A helical protein surface that mixes greasy and polar side chains poses a binder a tricky chemical problem: it has to cover the hydrocarbon closely without stranding the polar groups next door. The site here, on an LTXXQ motif family protein from Bacteroidota, is just such a mixture, and the binder is a 118-residue nanobody. All the structures and binding outcomes that follow come from computer prediction, and none has been measured.

Target sequence: MKKFFYLLLIAAGISAGAAAQPGGGGGANVQGLKIAFVTRQLDLNSDEAQKFWPVYYDYSDELKDLRKTEKTVDVLVFEEKVLNLRKKYKAEFKKILGTEERANKALTIDRDFNAVVKKELAQRAEARRQQQPRNN

Starting nanobody: QVQLQESGGGLVQPGGSLRLSCIASGRIFSDSHMGWFRQVPGKERTFVSGINSNGGITYYVNSVKGRFTISRDRAKNTVYLQMNSLKPEDTAVYYCAAFDLPLFKAYWGQGTQVTVSS

Structure prediction before any mutation:
Amino acid sequence: MKKFFYLLLIAAGISAGAAAQPGGGGGANVQGLKIAFVTRQLDLNSDEAQKFWPVYYDYSDELKDLRKTEKTVDVLVFEEKVLNLRKKYKAEFKKILGTEERANKALTIDRDFNAVVKKELAQRAEARRQQQPRNN
Amino acid sequence: QVQLQESGGGLVQPGGSLRLSCIASGRIFSDSHMGWFRQVPGKERTFVSGINSNGGITYYVNSVKGRFTISRDRAKNTVYLQMNSLKPEDTAVYYCAAFDLPLFKAYWGQGTQVTVSS
Repeated sequence: MKKFFYLLLIAAGISAGAAAQPGGGGGANVQGLKIAFVTRQLDLNSDEAQKFWPVYYDYSDELKDLRKTEKTVDVLVFEEKVLNLRKKYKAEFKKILGTEERANKALTIDRDFNAVVKKELAQRAEARRQQQPRNN
Repeated sequence: QVQLQESGGGLVQPGGSLRLSCIASGRIFSDSHMGWFRQVPGKERTFVSGINSNGGITYYVNSVKGRFTISRDRAKNTVYLQMNSLKPEDTAVYYCAAFDLPLFKAYWGQGTQVTVSS
């Protein structure tokens, strides 16, 4: 059953939450699962994967930095900056991946991965609650 | 239970070579991505290279591209990292990892020390 596996993951420092923590193996766990997920979802070949990841990390870092300003700027100014950033990187992804469709998927892939993480954490919490109902 | 065991680390001079091996024990990883990570004391564990389940897709961090080669022998449940043209900045503990998407689980070996020093 996955219930004991869930407890072992926490003890080993594995989880989506650990991806935000410096040090240890927690961030590497999520990174490795993300690399595997994205490679499969975009059907990357080796040449594409080698070019994709540096660009994806640049995109992710710039987006993260931009989101730090969300509460300090006008909502529409912020949304325009996000749009312009995503347009910039869509062009880069299209050069690597060859099609508009795959470039669009690259722009949503982080959201898709986070949704899978959230679903997995919820399913594991539900399974744990069913195993130990008085601890709910 | 899946266990990963690294070997092949050691002390080598700059420009030298090492070959790391990672043997998986237990059940076969039919759909797992495998990878190598490395860790310098006081820093987080960082990605080095990855290979998909059938070995057809490989990926490298830019700092090792062209110097390191990941490969996989599925019959032996073994992943290799051939490390050529080693530099002092490659000094780290190297960890083998397996990433199982259906179970959403990562597995790690114990690590093997690689030291590049003159």

Residues are numbered sequentially along each chain, with no special antibody scheme, and mutations always refer to the nanobody. In the starting model, its CDR3 loop lies against the target's Gly32, Leu33, Ala36 and Phe37 and reaches over to Val117 and Glu120. CDR2 covers target residues from Thr39 to Trp53, while CDR1 meets Ala36 and Arg40.

## Round 1: Tryptophan in CDR3

With F99W installed, the nanobody is predicted to be a far inferior binder. The original Phe99 rests on the target's Gly32 and Leu33, where glycine's lack of a side chain lets a flat ring approach the helix closely. Tryptophan's larger ring system may not fit, but the mutant yields no reliable pose to check. The starting design stays.

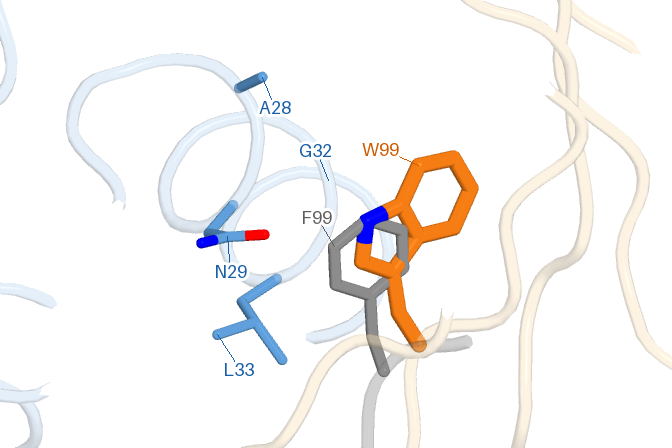
F99W near target Ala28, Asn29, Gly32 and Leu33, with the old side chain in gray, the new one in orange and the target's residues in blue. Dashes in these pictures mark polar contacts in a single prediction; the text follows the consensus of the predictions, so the two can differ.

## Round 2: An amide and a hydroxyl

Here D31N + F99Y sharply lowers predicted binding. The binder's Asp31 forms a salt bridge with target Arg40, which neutral asparagine cannot do, and tyrosine adds a hydroxyl to the ring lying on Gly32 and Leu33. Either could be costly, and with no trustworthy pose the blame cannot be divided.

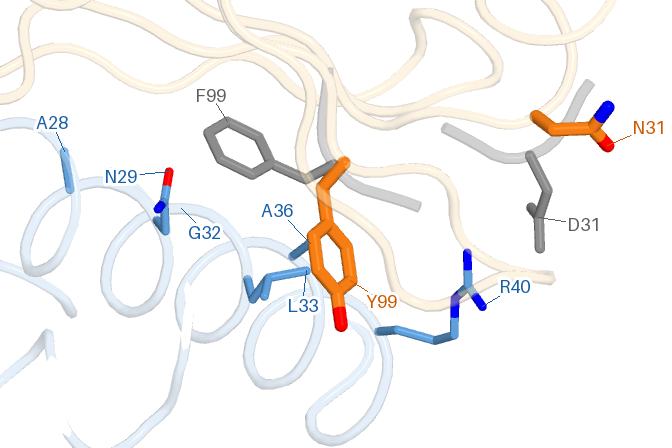
D31N + F99Y laid onto the earlier design's pose, with target Gly32, Leu33, Ala36 and Arg40.

## Round 3: Isoleucine at 99

The expected effect of F99I on affinity is detrimental. Ile99 still touches the target's Gly32 and Leu33 and adds Ala36, while the binder's Trp108 picks up target Gln21. Touching more residues need not mean fitting better: a branched side chain probably cannot reproduce the broad, flat face of phenylalanine.

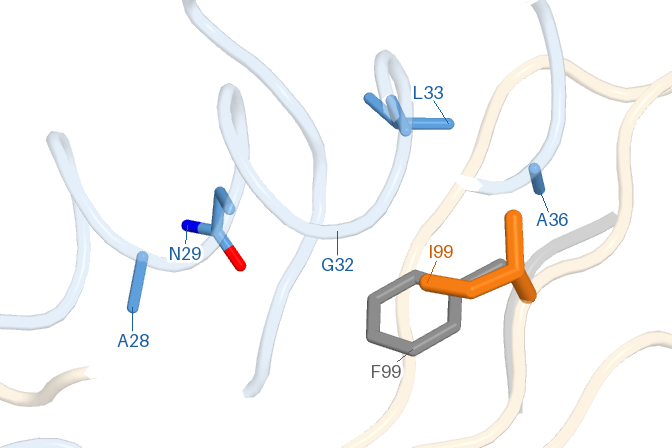
F99I beside target Gly32, Leu33 and Ala36.

## Round 4: Leucine in CDR2, tyrosine in CDR3

Honestly, the G56L + F99Y mutant looks like a big step backward in the model. Tyr99 keeps the contacts with target Gly32 and Leu33, but CDR2 loosens. The binder's Gly56 had a backbone hydrogen bond to target Ser46, which Leu56 only grazes.

Backbone bonds from the binder's Thr58 to Ser46 and Tyr60 to Gln50 also vanish, and its Tyr59 trades Gln50 for Ile35. Glycine may permit a loop shape that leucine resists, though the accompanying tyrosine could share the blame.

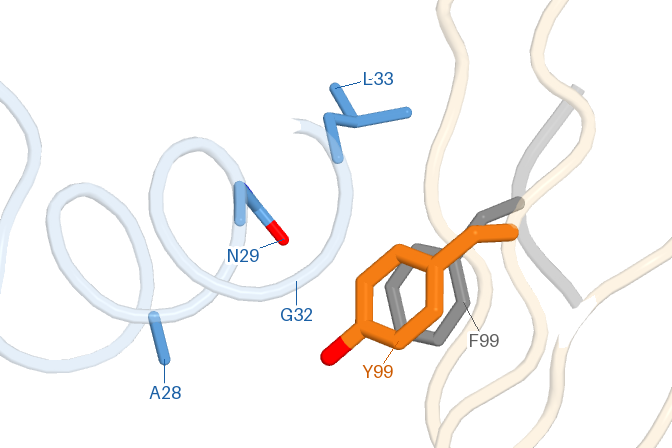
F99Y beside target Asn29, Gly32 and Leu33.

## Round 5: Leucine at 99

With F99L installed, the binder is expected to prove much weaker. Leucine is hydrophobic too, yet the model finds no convincing pose once it replaces the ring on target Gly32 and Leu33. Greasiness alone seems insufficient, although the contacts do not explain why leucine fares worse than isoleucine.

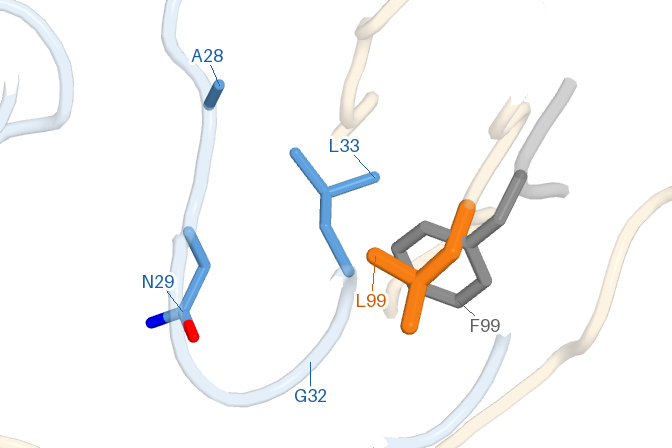
F99L near target Ala28, Gly32 and Leu33.

## Round 6: Smaller side chains at 33 and 104

Here H33N + F104I raises predicted binding, giving a new best design so far. The binder's Asn33 sits on target Ala36, just as histidine did. Its Phe104 had spread across target Leu33, Phe113, Val116, Val117 and Glu120, with a backbone hydrogen bond to Arg124, whereas Ile104 touches only Val117 and Glu120.

A shrinking footprint does not explain the gain. A compact side chain might settle more comfortably against this helix, but neither mutation is tested alone. Both carry forward.

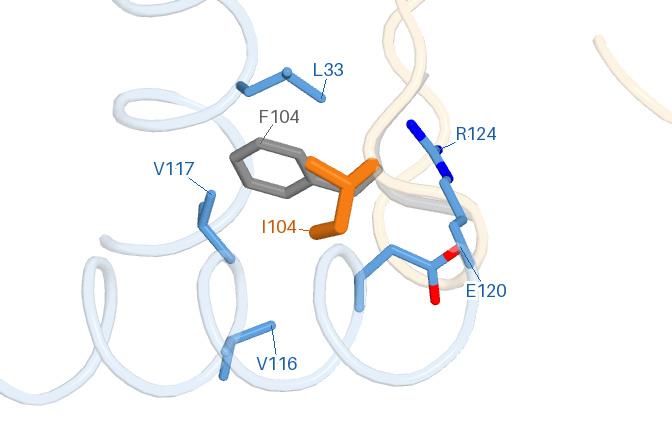
F104I with the old binder laid onto the new pose, showing target Leu33, Val116, Val117, Glu120 and Arg124.

## Round 7: Trading hydroxyls between loops

The computed effect of Y59F + L101T on affinity is strongly detrimental. The binder's Phe59 keeps tyrosine's contacts with target Gln50 and Trp53 and adds Ala49. Thr101 likewise keeps leucine's contacts with target Ala36 and Phe37 and adds Leu33. The pose shifts, however, so similar neighbors may hide a poorer fit. Putting a hydroxyl against a nonpolar patch is one plausible cost.

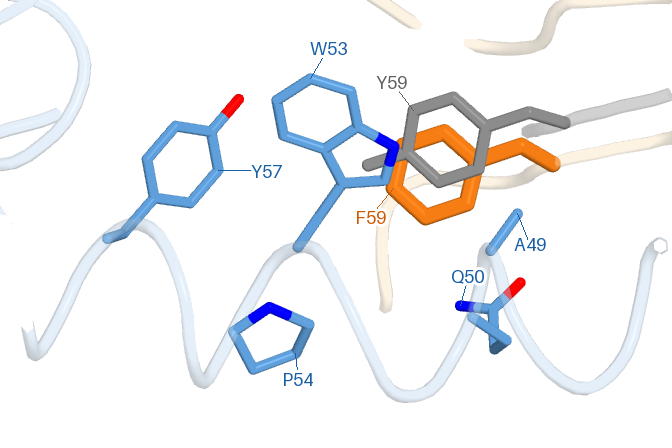
Y59F beside target Ala49, Gln50 and Trp53.

## Round 8: Two CDR3 leucines

Honestly, the L101G + L103R mutant looks far weaker in the prediction. With no side chain, the binder's Gly101 scarcely reaches target Ala36 and Phe37. Arg103 retains the backbone hydrogen bond to target Arg124, though it brings a positive charge near another.

The pose moves, and despite some new contacts, the binder's Phe47 leaves Ile35, its Tyr59 leaves Gln50 and its Thr58 loses the bond to Serine 46 of the target. Removing a hydrophobic support may unsettle the whole interface.

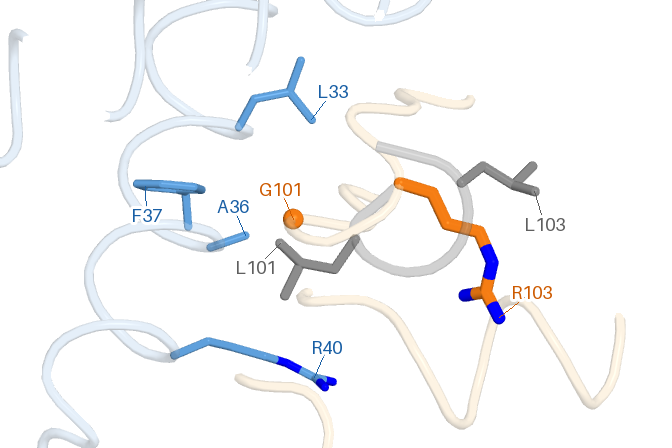
L101G + L103R, with target Leu33, Ala36, Phe37 and Arg40.

## Round 9: Polar substitutions in CDR2

With N52D + Y59Q installed, the nanobody is modelled as an inferior binder. Its position 52 has no lasting target contact before or after. Tyr59, however, lies against target Gln50 and Trp53, and Gln59 merely brushes these and their neighbors. A flexible amide is probably a poor substitute for a ring beside tryptophan, though the added charge at 52 could also matter.

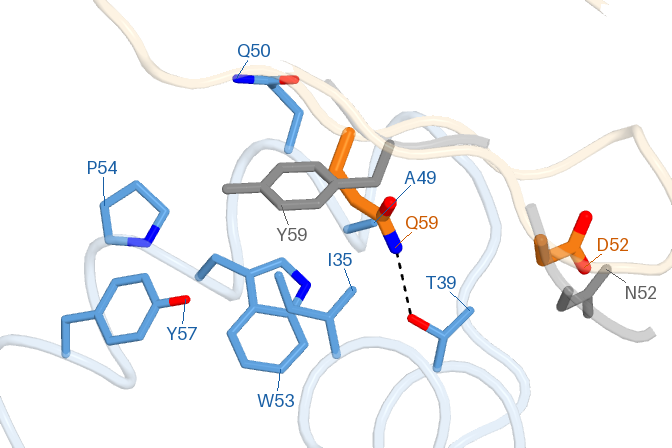
N52D + Y59Q, with target Ile35, Thr39, Ala49, Gln50 and Trp53.

## Round 10: Positions 58 and 101

Here T58N + L101T lowers the expected affinity. The binder's Asn58 preserves the backbone hydrogen bond to target Ser46, and Thr101 still meets target Ala36 and Phe37, so the contacts offer little explanation. Every variant lacking Leu101 has fared worse, which suggests that this patch prefers a substantial nonpolar side chain, but each also carries another mutation.

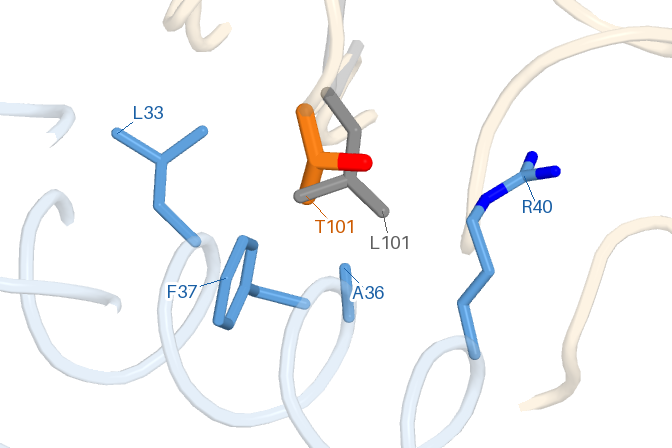
L101T with the old binder laid onto the new pose, showing target Leu33, Ala36, Phe37 and Arg40.

## Round 11: A pair of aspartates

The predicted effect of S53D + F99D on affinity is severely detrimental. The binder's Ser53 has no regular target partner, while Phe99 covers target Gly32 and Leu33. Burying a carboxylate there would mean stripping away its water with no opposite charge in return. That is the likelier problem, although no dependable pose emerges to confirm it.

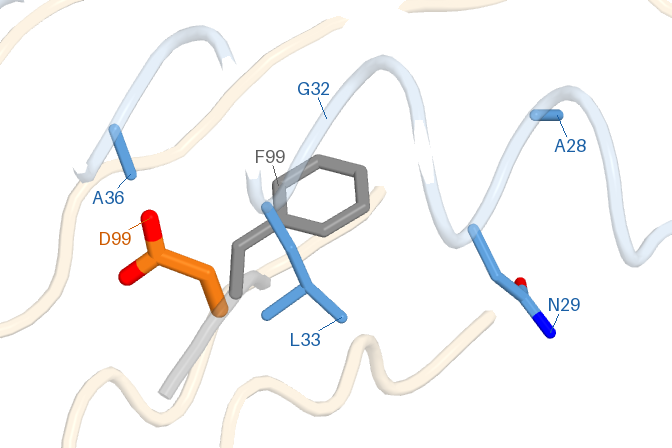
F99D laid onto the earlier design's pose, near target Gly32, Leu33 and Ala36.

## Round 12: Isoleucines to threonines

Honestly, the I28T + I57T mutant looks like an improvement in the model. The binder's position 28 makes no consistent target contact either way. At 57, isoleucine leaned on target Asn45; threonine keeps that contact, adds Thr39 and hydrogen bonds to the backbone of Leu44. The neighboring binder residue, Thr58, gains a further hydrogen bond to target Ser46.

A small hydroxyl-bearing side chain seems suited to the exposed backbone of this target loop, though a contribution from I28T cannot be excluded. Both mutations join the best design so far.

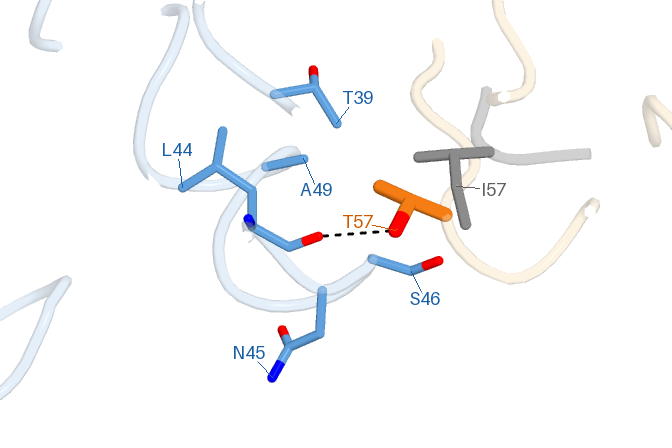
I57T beside target Thr39, Leu44, Asn45 and Ser46.

## Round 13: Tyrosine in CDR1

With N33Y installed, the nanobody is predicted to be a superior binder. Its Asn33 touched only target Ala36, while Tyr33 spans Ile35, Ala36 and Thr39, and its Gly56 regains a backbone hydrogen bond to target Ser46. The ring probably covers helix surface that the short amide left open. This mutation comes alone, so it earns the credit, and it is carried forward.

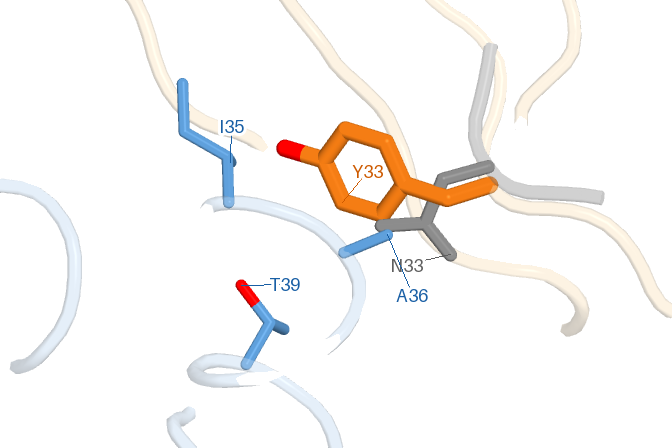
N33Y beside target Ile35, Ala36 and Thr39.

## Round 14: Leucine at 57, histidine at 105

Here T57L + K105H reduces computed binding. The binder's Leu57 touches target Thr39, Leu44 and Asn45, but has no hydroxyl for the Leu44 backbone, and Thr58 loses its additional bond to target Ser46. Lys105 only skimmed target Leu33 and Arg124, and His105 meets Ala16 instead. The lost hydrogen bonds are a plausible cause, though the histidine may contribute.

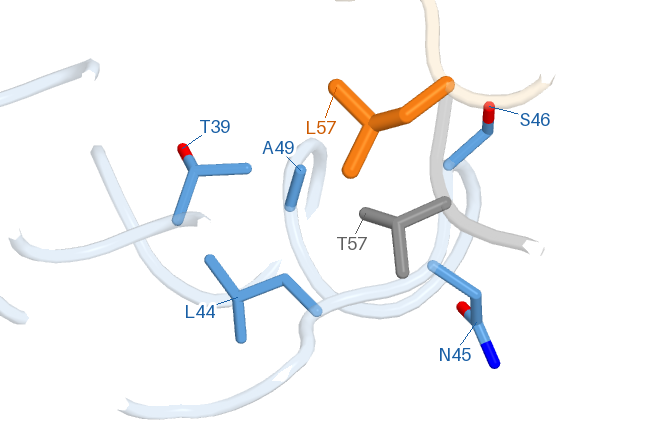
T57L beside target Thr39, Leu44, Asn45 and Ser46.

## Round 15: Aliphatic side chains at 33 and 57

The expected effect of Y33L + T57V on affinity is unfavorable. The binder's Leu33 holds target Ile35 and Ala36 but gives up Thr39. Valine has nearly threonine's shape and keeps target Thr39 and Asn45, yet cannot hydrogen bond to Leu44. Bonds to target Ser46 from the binder's Gly56 and Thr58 are lost too.

The binder's Asp31 regains its salt bridge with Arg40 and its Phe99 reaches Asn29, apparently without making up the difference. The result fits a role for the hydroxyl at 57, although losing the ring at 33 could also account for it.

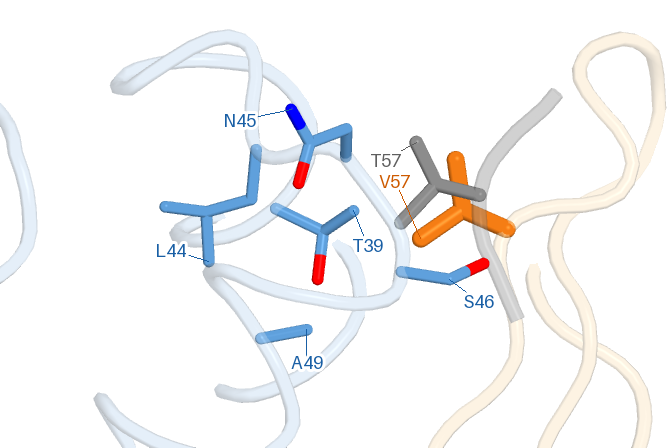
T57V beside target Thr39, Leu44, Asn45 and Ser46.

## Round 16: Histidine at 99

Honestly, the F99H mutant looks like a major step backward in predicted binding. Histidine offers a flat ring in place of the one on target Gly32 and Leu33, but it is smaller and more polar, and no credible pose results. Together with the other substitutions here, this suggests that size, flatness and nonpolar character all matter.

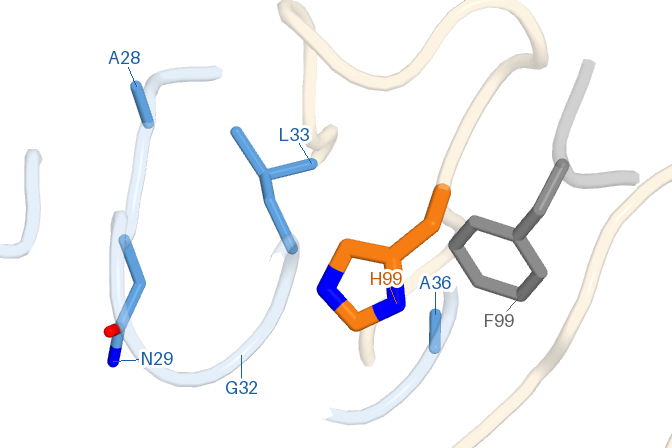
F99H near target Gly32, Leu33 and Ala36.

## What this target wants

The best design overall is the one from round 13, which differs from the start by I28T + H33Y + I57T + F104I. Its predicted binding is far better than the starting nanobody's, and its interface is modelled with confidence.

Final nanobody: QVQLQESGGGLVQPGGSLRLSCIASGRTFSDSYMGWFRQVPGKERTFVSGINSNGGTTYYVNSVKGRFTISRDRAKNTVYLQMNSLKPEDTAVYYCAAFDLPLIKAYWGQGTQVTVSS

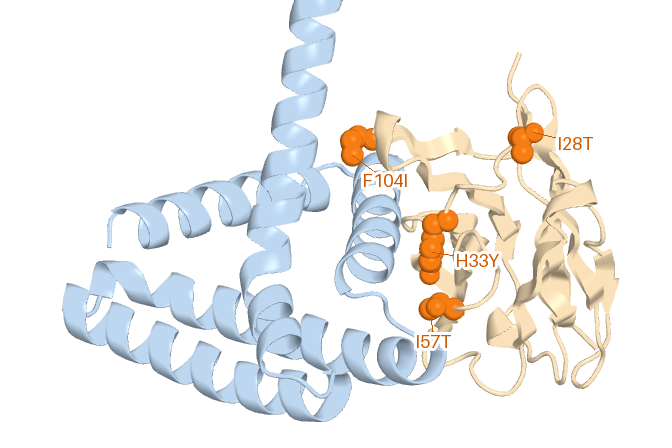
The final complex, with the target in pale blue, the binder in pale orange and the side chains that differ from the start as orange spheres.

Along the target's helix from Gly32 to Phe37, the predictions favor close-fitting hydrophobic cover. The strongest preference is for binder Phe99 over Gly32 and Leu33, followed by Tyr33 across Ile35, Ala36 and Thr39. With less certainty, since these were changed only in pairs, they favor binder Leu101 against Ala36 and Phe37, Tyr59 against Gln50 and Trp53, and a compact Ile104 by Val117 and Glu120.

Around the target's Leu44, Asn45 and Ser46, the predictions favor hydrogen bonding, supplied by the binder's Gly56, Thr57 and Thr58. They argue against replacing Phe99, shrinking Leu101, adding bulk at 56 or putting pure hydrocarbon at 57. The pattern to aim for is well-shaped nonpolar surface on the helices, with small, hydrogen-bonding residues at the loop.